Client: The target is an HTH tetR-type domain-containing protein.

Target sequence: MVAAQTHLSVAPQGDEDSAKRHQIMDGARRVFMDLGFDGASMNEIARAAGVSKGTLYVYFADKNRLFEAIVEQESLDQGKKAFNFDPALDAETSLRAFGRAYLEIVCRPDGGSAVRTVMAIAERMPDVGRRFYDHVIAHTMRLLGDYLEARVKAKELAIGDCYLAAAQFIMMCQATLFQPYVFQVKPAPNKEQIATVVDSAVRVFLAGYRASKS

Starting minibinder: GKTEEEIDKLSDAEFFQEILEFFREIDNLPDGAGDSPEARRIRRKARRLLRRAIRDLFEGAAEGDGATFYDAKYALVNLMVLEEAFEKKRKAR

Structure prediction before any mutation:
Amino acid sequence: MVAAQTHLSVAPQGDEDSAKRHQIMDGARRVFMDLGFDGASMNEIARAAGVSKGTLYVYFADKNRLFEAIVEQESLDQGKKAFNFDPALDAETSLRAFGRAYLEIVCRPDGGSAVRTVMAIAERMPDVGRRFYDHVIAHTMRLLGDYLEARVKAKELAIGDCYLAAAQFIMMCQATLFQPYVFQVKPAPNKEQIATVVDSAVRVFLAGYRASKS
Amino acid sequence: GKTEEEIDKLSDAEFFQEILEFFREIDNLPDGAGDSPEARRIRRKARRLLRRAIRDLFEGAAEGDGATFYDAKYALVNLMVLEEAFEKKRKAR
């Protein structure tokens, strides 16, 4: 009567499925750190995670999908640390902190090299451009858009399309700073230049999106 | 090419230049190269570039260093796509 009790792998169940997925990812993280990507195997990952290889394949088709999941999780965790989305702070404070942190990351002395590299490759290999956009550019817009959705739910902001609004804010933070930097016309902006542009972006954004007071 | 230790010591700008060179090597590789000496050389370079990027990712995350973390993430996104393109081209008919 094995079939009556054991096929839980077909439809994952809430907390147990989440816990097992995290167990696998923790084991995989250790293997990737110790052996590198090419040295890692699904057998070694299953052993490190304390699961069968069959169980591992229920959650992840191959080590590429598993590694992508780990990178996604680390990106979410790092985004919370880097972009100060403390729910106790008001939107003006949080957006100012986000804009300053964002520009300090993307305009640091060597940061433009990634964008220039992608642009040099993408014409020949469009999948490079698509992956960079999805995992870097769109990811950043999702982080801010999710924050904005929470502020709309809290009635602090009034926004119809939070992901469009996130993109608008990011572009206003870039303003006169990002393009001269990435095209190597000017050096990385200093903190005062960043603060000036970001403060202006926050004022313009909130003029359009702050919820009305009665 | 460059040893693992030499790759680890590159500045971020030099590291992204190595990623661009890796793309150029893949682009110049004949379809169906299999396990040719050139394909084996490119695979070794890919392994070394990926190892550094993974190390930087986890070190940046552990130290709370957002700039290091995001540069490593940007490098990994490129390297993963390029490695997949390399394997597809190596195996092509």

All structures and binding outcomes here are computed predictions rather than measurements.

Does F69L hurt binding?

Consultant: Yes, predicted binding falls sharply. Phe69, on the binder's fourth helix, rests against target Glu74, Ser75 and Gln78. The leucine mutant cannot be placed reliably, so its contacts are unknown, but it may miss the ring's broad face. The start remains the working design.

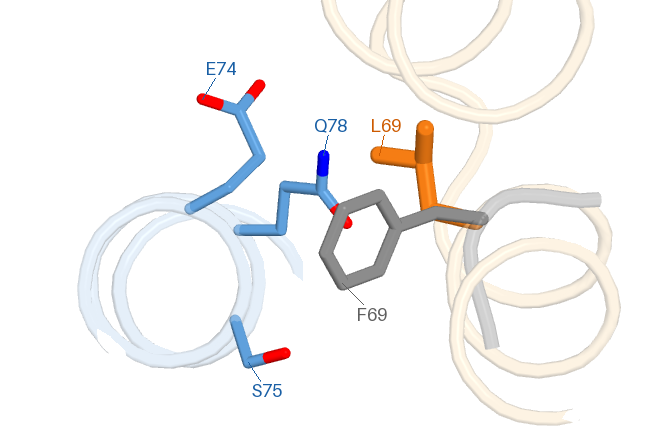
F69L beside target Glu74, Ser75 and Gln78, with the old side chain gray, the new one orange and target residues blue. Only one of the repeated predictions is pictured each time, with dashes for its possible hydrogen bonds; a bond that most other predictions lack is treated as absent in the text.

Client: How should F69I rank against the working design?

Consultant: Far below it in predicted binding, again with no trustworthy pose. Isoleucine is also hydrophobic, which suggests that greasiness alone cannot replace the ring. Phe69 stays.

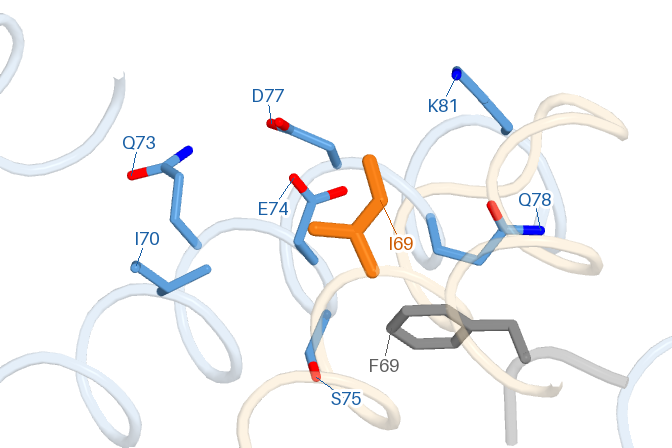
F69I laid onto the working design's pose, near target Glu74, Ser75 and Gln78.

Client: With E84D, does the binder become less sticky?

Consultant: No, it is predicted to be about equally sticky. In helix 4, binder Glu84 hydrogen-bonds to target Asn64 and forms salt bridges with Arg65 and Arg131. The shorter aspartate makes no lasting contact. Relief from the like charge of target Glu68 may offset that loss. Glu84 stays.

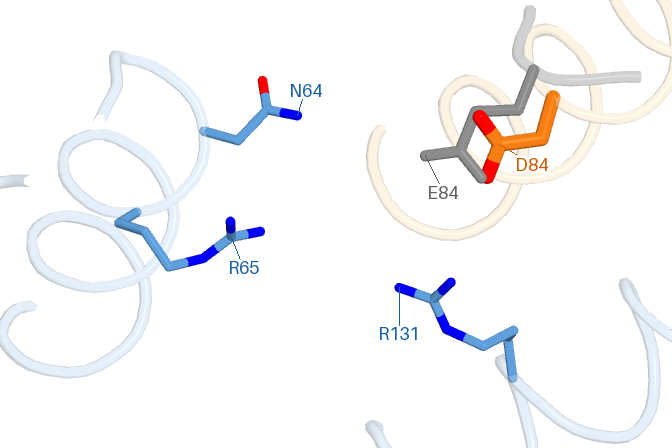
E84D with target Asn64, Arg65 and Arg131.

Client: Does L50M hurt binding?

Consultant: No, it is predicted to help. Leu50, in binder helix 3, has no consistent partner, whereas methionine reaches target Phe37. Its longer, flexible chain probably covers more of that ring, outweighing contacts lost at binder Ile26 and Tyr70. L50M enters the working design.

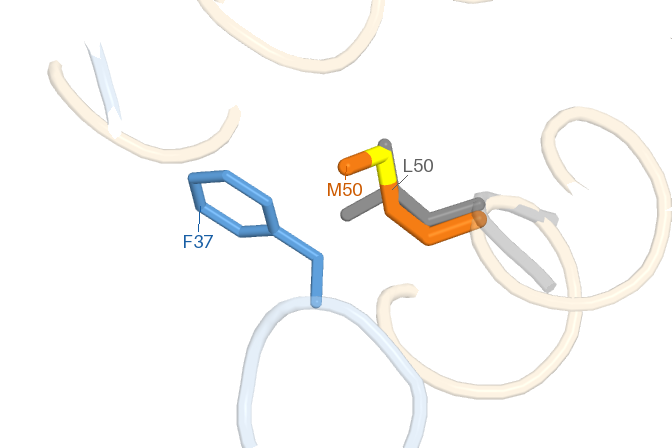
L50M with target Phe37.

Client: Where does the K73L mutant rank?

Consultant: Level with the working design, as modelled. Binder Lys73, in helix 4, lies against target Val71, Ser75 and His135, hydrogen-bonding to the serine and the histidine's backbone. Leucine instead meets target Val136, apparently a fair exchange of polar bonds for hydrophobic contact. Lys73 is retained.

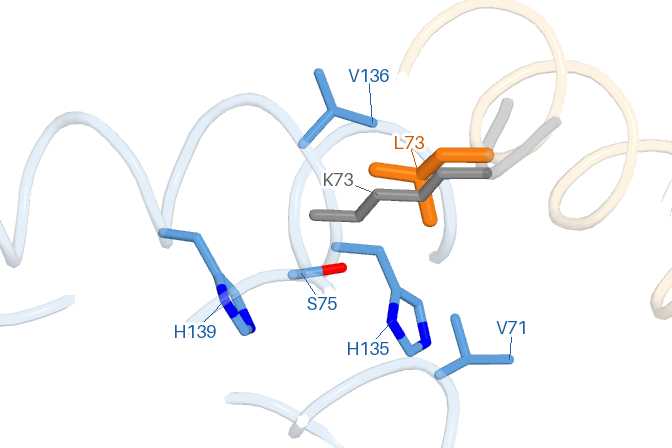
K73L among target Val71, Ser75, His135 and Val136.

Client: Does D12T make the binder less sticky?

Consultant: No, it is predicted to become stickier. Asp12, in binder helix 2, only grazes target Asp110, while threonine settles against it. Removing a negative charge beside another plausibly eases repulsion. The change is carried forward, although binder Glu84 loses its salt bridge to target Arg131.

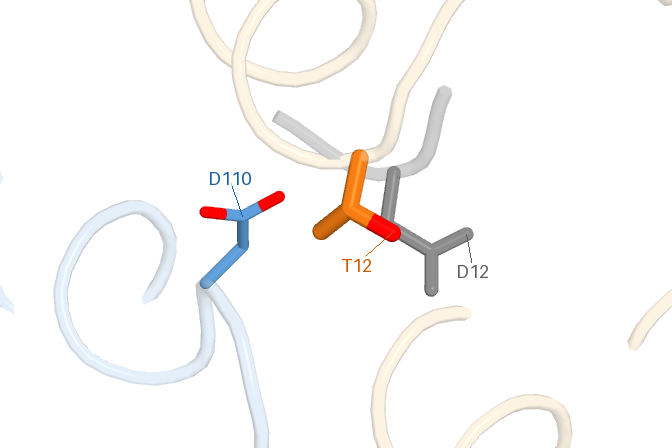
D12T with target Asp110.

Client: Does F23L hurt binding?

Consultant: No, predicted binding is essentially unchanged. From binder helix 2, either side chain touches target Ile121, Arg124 and Met125, so this patch seems content with a smaller hydrophobic partner. The working design keeps Phe23.

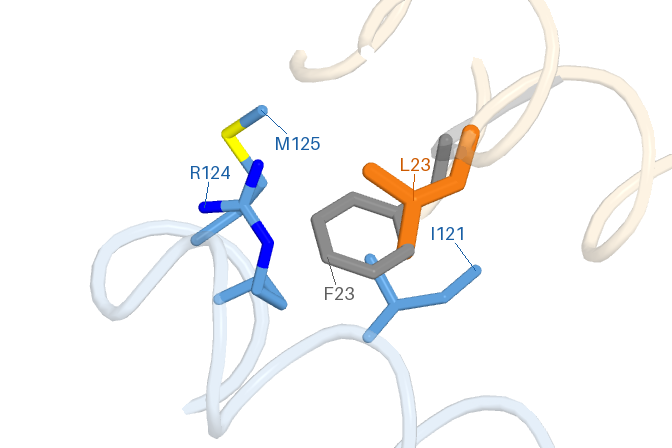
F23L with target Ile121, Arg124 and Met125.

Client: How should A13Q rank?

Consultant: About level in predicted binding. Alanine and glutamine both merely brush target Asp110 and Ser113 from binder helix 2, so the added amide finds no firm partner. Ala13 stays.

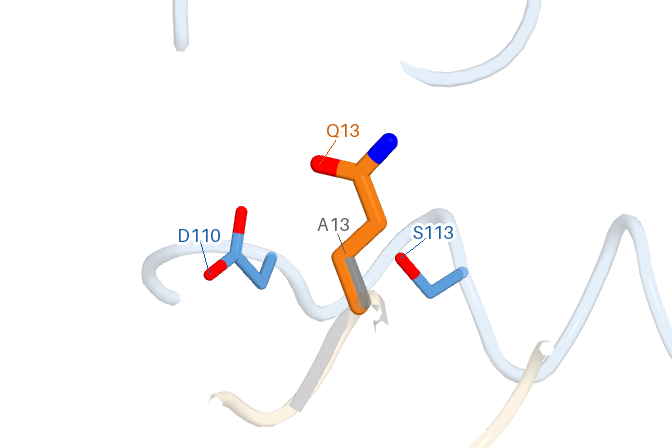
A13Q near target Asp110 and Ser113.

Client: Is the F69Q mutant less sticky?

Consultant: Yes, it is predicted to be far less sticky. Glutamine keeps the contact with target Gln78 but loses Glu74 and Ser75. Although these neighbours are polar, they appear to suit a flat ring better than a flexible amide. The change is dropped.

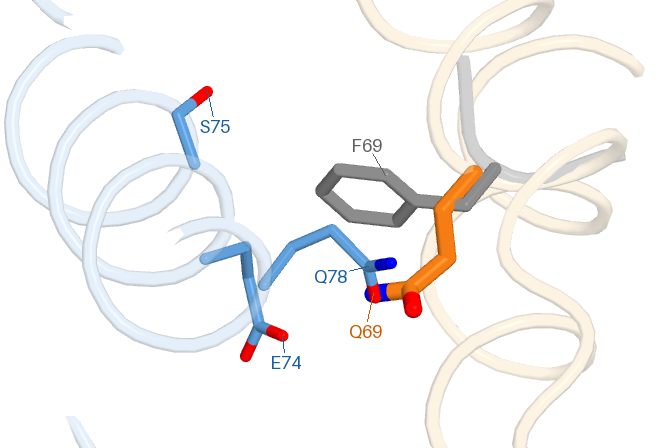
F69Q with target Glu74, Ser75 and Gln78.

Client: Does F58R hurt binding?

Consultant: Yes, it weakens predicted binding. Phe58, in binder helix 3, spans target Arg29, Met33, Ile70 and Glu74. Arginine holds only Met33, adding a hydrogen bond to its backbone, which probably cannot repay the lost packing. Phe58 stays.

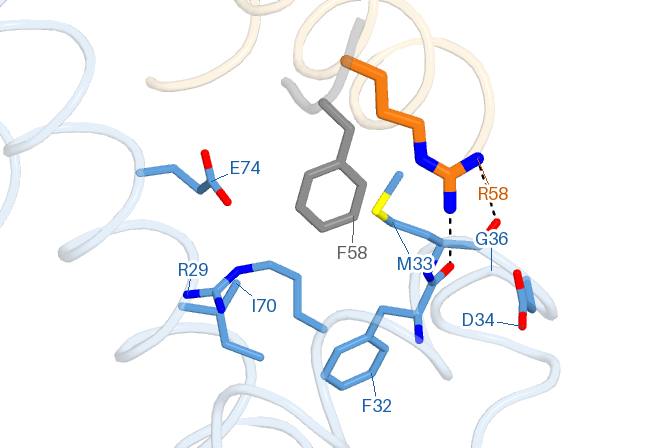
F58R among target Arg29, Met33, Ile70 and Glu74.

Client: How does F69M compare with the working design?

Consultant: Its predicted binding is lower, though the drop is milder than with glutamine. Methionine still reaches target Glu74 and Gln78 but misses Ser75, perhaps imitating only part of the ring's surface. It is not adopted.

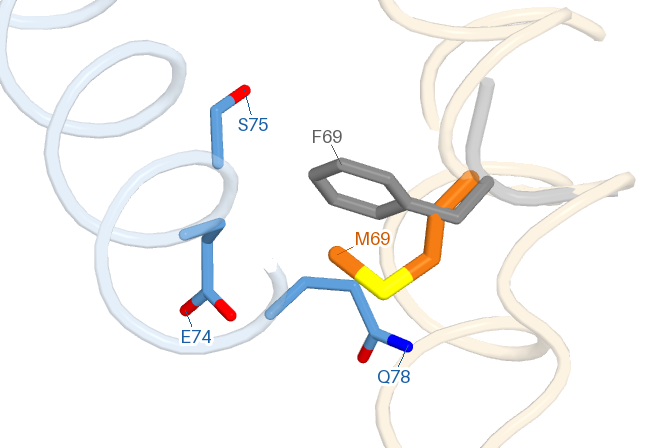
F69M with target Glu74, Ser75 and Gln78.

Client: With F69W, does the binder lose stickiness?

Consultant: Yes, it is expected to be less sticky. Of phenylalanine's target partners, tryptophan retains only Gln78, and contacts shift elsewhere too. The larger ring may fit poorly, implying that size and shape matter alongside aromatic character. Phe69 remains.

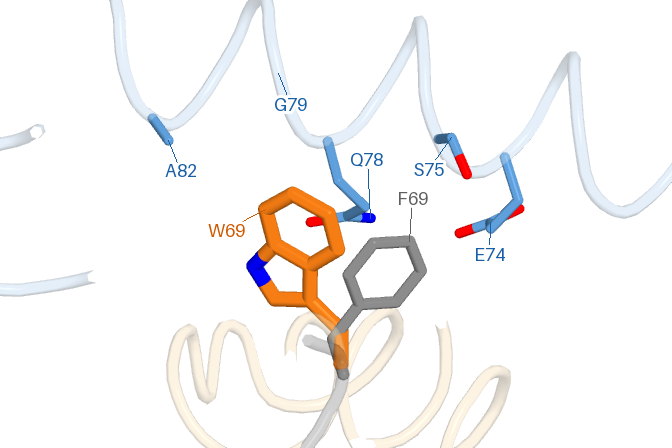
F69W near target Glu74, Ser75, Gln78, Gly79 and Ala82.

Client: Does I54M hurt binding?

Consultant: No, computed binding is about the same. Ile54, in binder helix 3, sits against target Phe37 and Phe67. Methionine keeps both and adds Phe32 and Gly36. The contacts do not explain why that brings no gain. Ile54 stays.

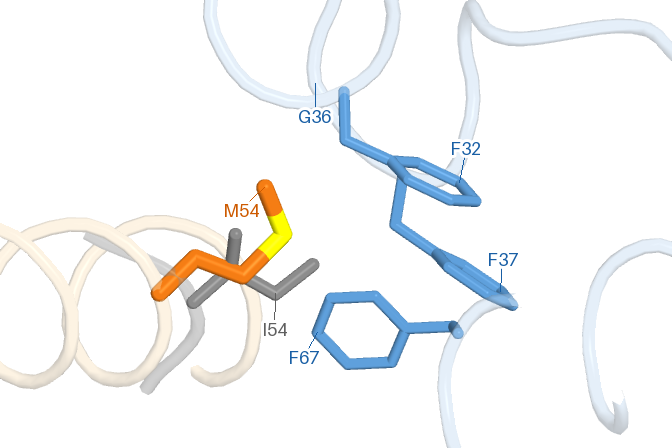
I54M with target Phe32, Gly36, Phe37 and Phe67.

Client: Where should L57F rank?

Consultant: Above the working design in predicted binding. Leu57, in binder helix 3, hardly reaches target Val71. Phenylalanine lies against both Val71 and Glu74, and nearby binder Ala61 now meets target Glu74 and Gln78. The ring likely fills space that leucine leaves open. This change is kept.

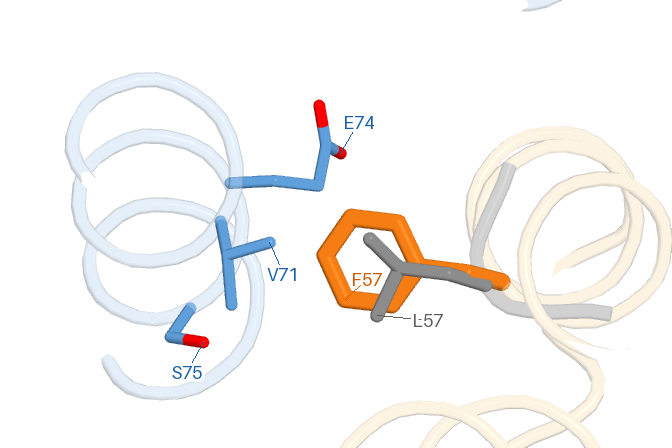
L57F with target Val71, Glu74 and Ser75.

Client: Does Y74E leave the binder less sticky?

Consultant: No, the prediction is that it becomes stickier. Binder Tyr74, in helix 4, contacts target Arg108, Ala114, Phe132 and Val136. Glutamate preserves the packing against those nonpolar residues and forms a salt bridge with Arg108, the probable source of the gain. Binder Ala13 also gains a backbone hydrogen bond to target Asp110. Y74E joins the working design.

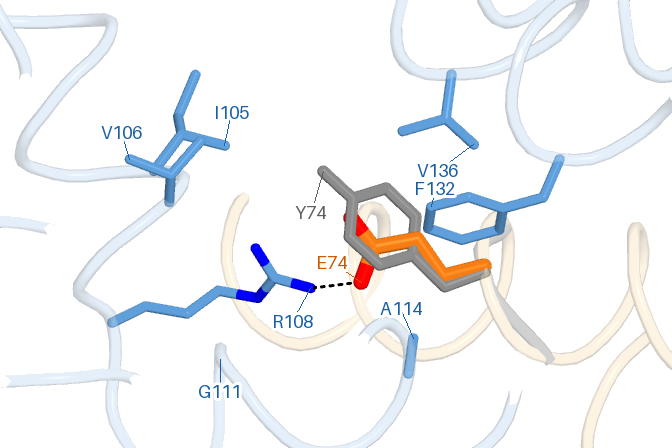
Y74E among target Arg108, Ala114, Phe132 and Val136.

Client: Does V81K hurt binding?

Consultant: Yes, predicted binding suffers. Like valine, lysine at this spot in binder helix 4 touches target Asp127, Val128 and Arg131, but it forms no salt bridge with the aspartate. Neighbouring binder Leu82 and Glu83 lose contacts. Extra length, or positive charge near Arg131, may be responsible. Val81 stays.

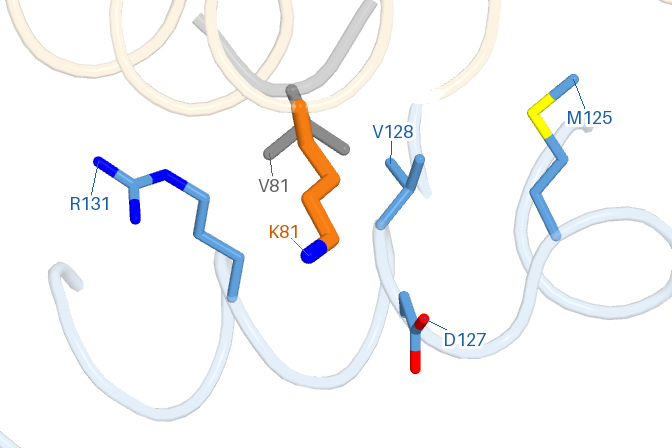
V81K with target Met125, Asp127, Val128 and Arg131.

Client: Which design is best overall?

Consultant: The one combining D12T, L50M, L57F and Y74E. Its predicted binding is far better than the start's, and its interface is modelled with confidence.

Its sequence: GKTEEEIDKLSTAEFFQEILEFFREIDNLPDGAGDSPEARRIRRKARRLMRRAIRDFFEGAAEGDGATFYDAKEALVNLMVLEEAFEKKRKAR

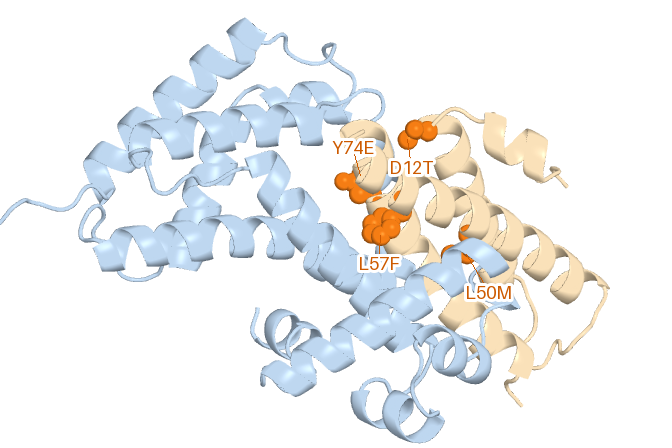
The whole complex, with the target pale blue, the binder pale orange and the side chains changed by D12T, L50M, L57F and Y74E as orange spheres.

Client: What does this target want from a binder?

Consultant: The predictions favor well-fitted hydrophobic side chains on binder helices 3 and 4. Phe69, against target Glu74, Ser75 and Gln78, outperforms every replacement tried. Binder Phe57 and Phe58 extend the aromatic surface over target Val71, Ile70 and Met33, while binder Met50 and Ile54 cover target Phe37 and Phe67.

They also favor matching local charge, with glutamate at binder position 74 facing target Arg108 and neutral threonine at position 12 beside target Asp110. Binder positions 13, 23, 54, 73 and 84 tolerate the alternatives tried, without benefit. The predictions argue against replacing Phe69, putting arginine at 58 or putting lysine in place of the compact Val81.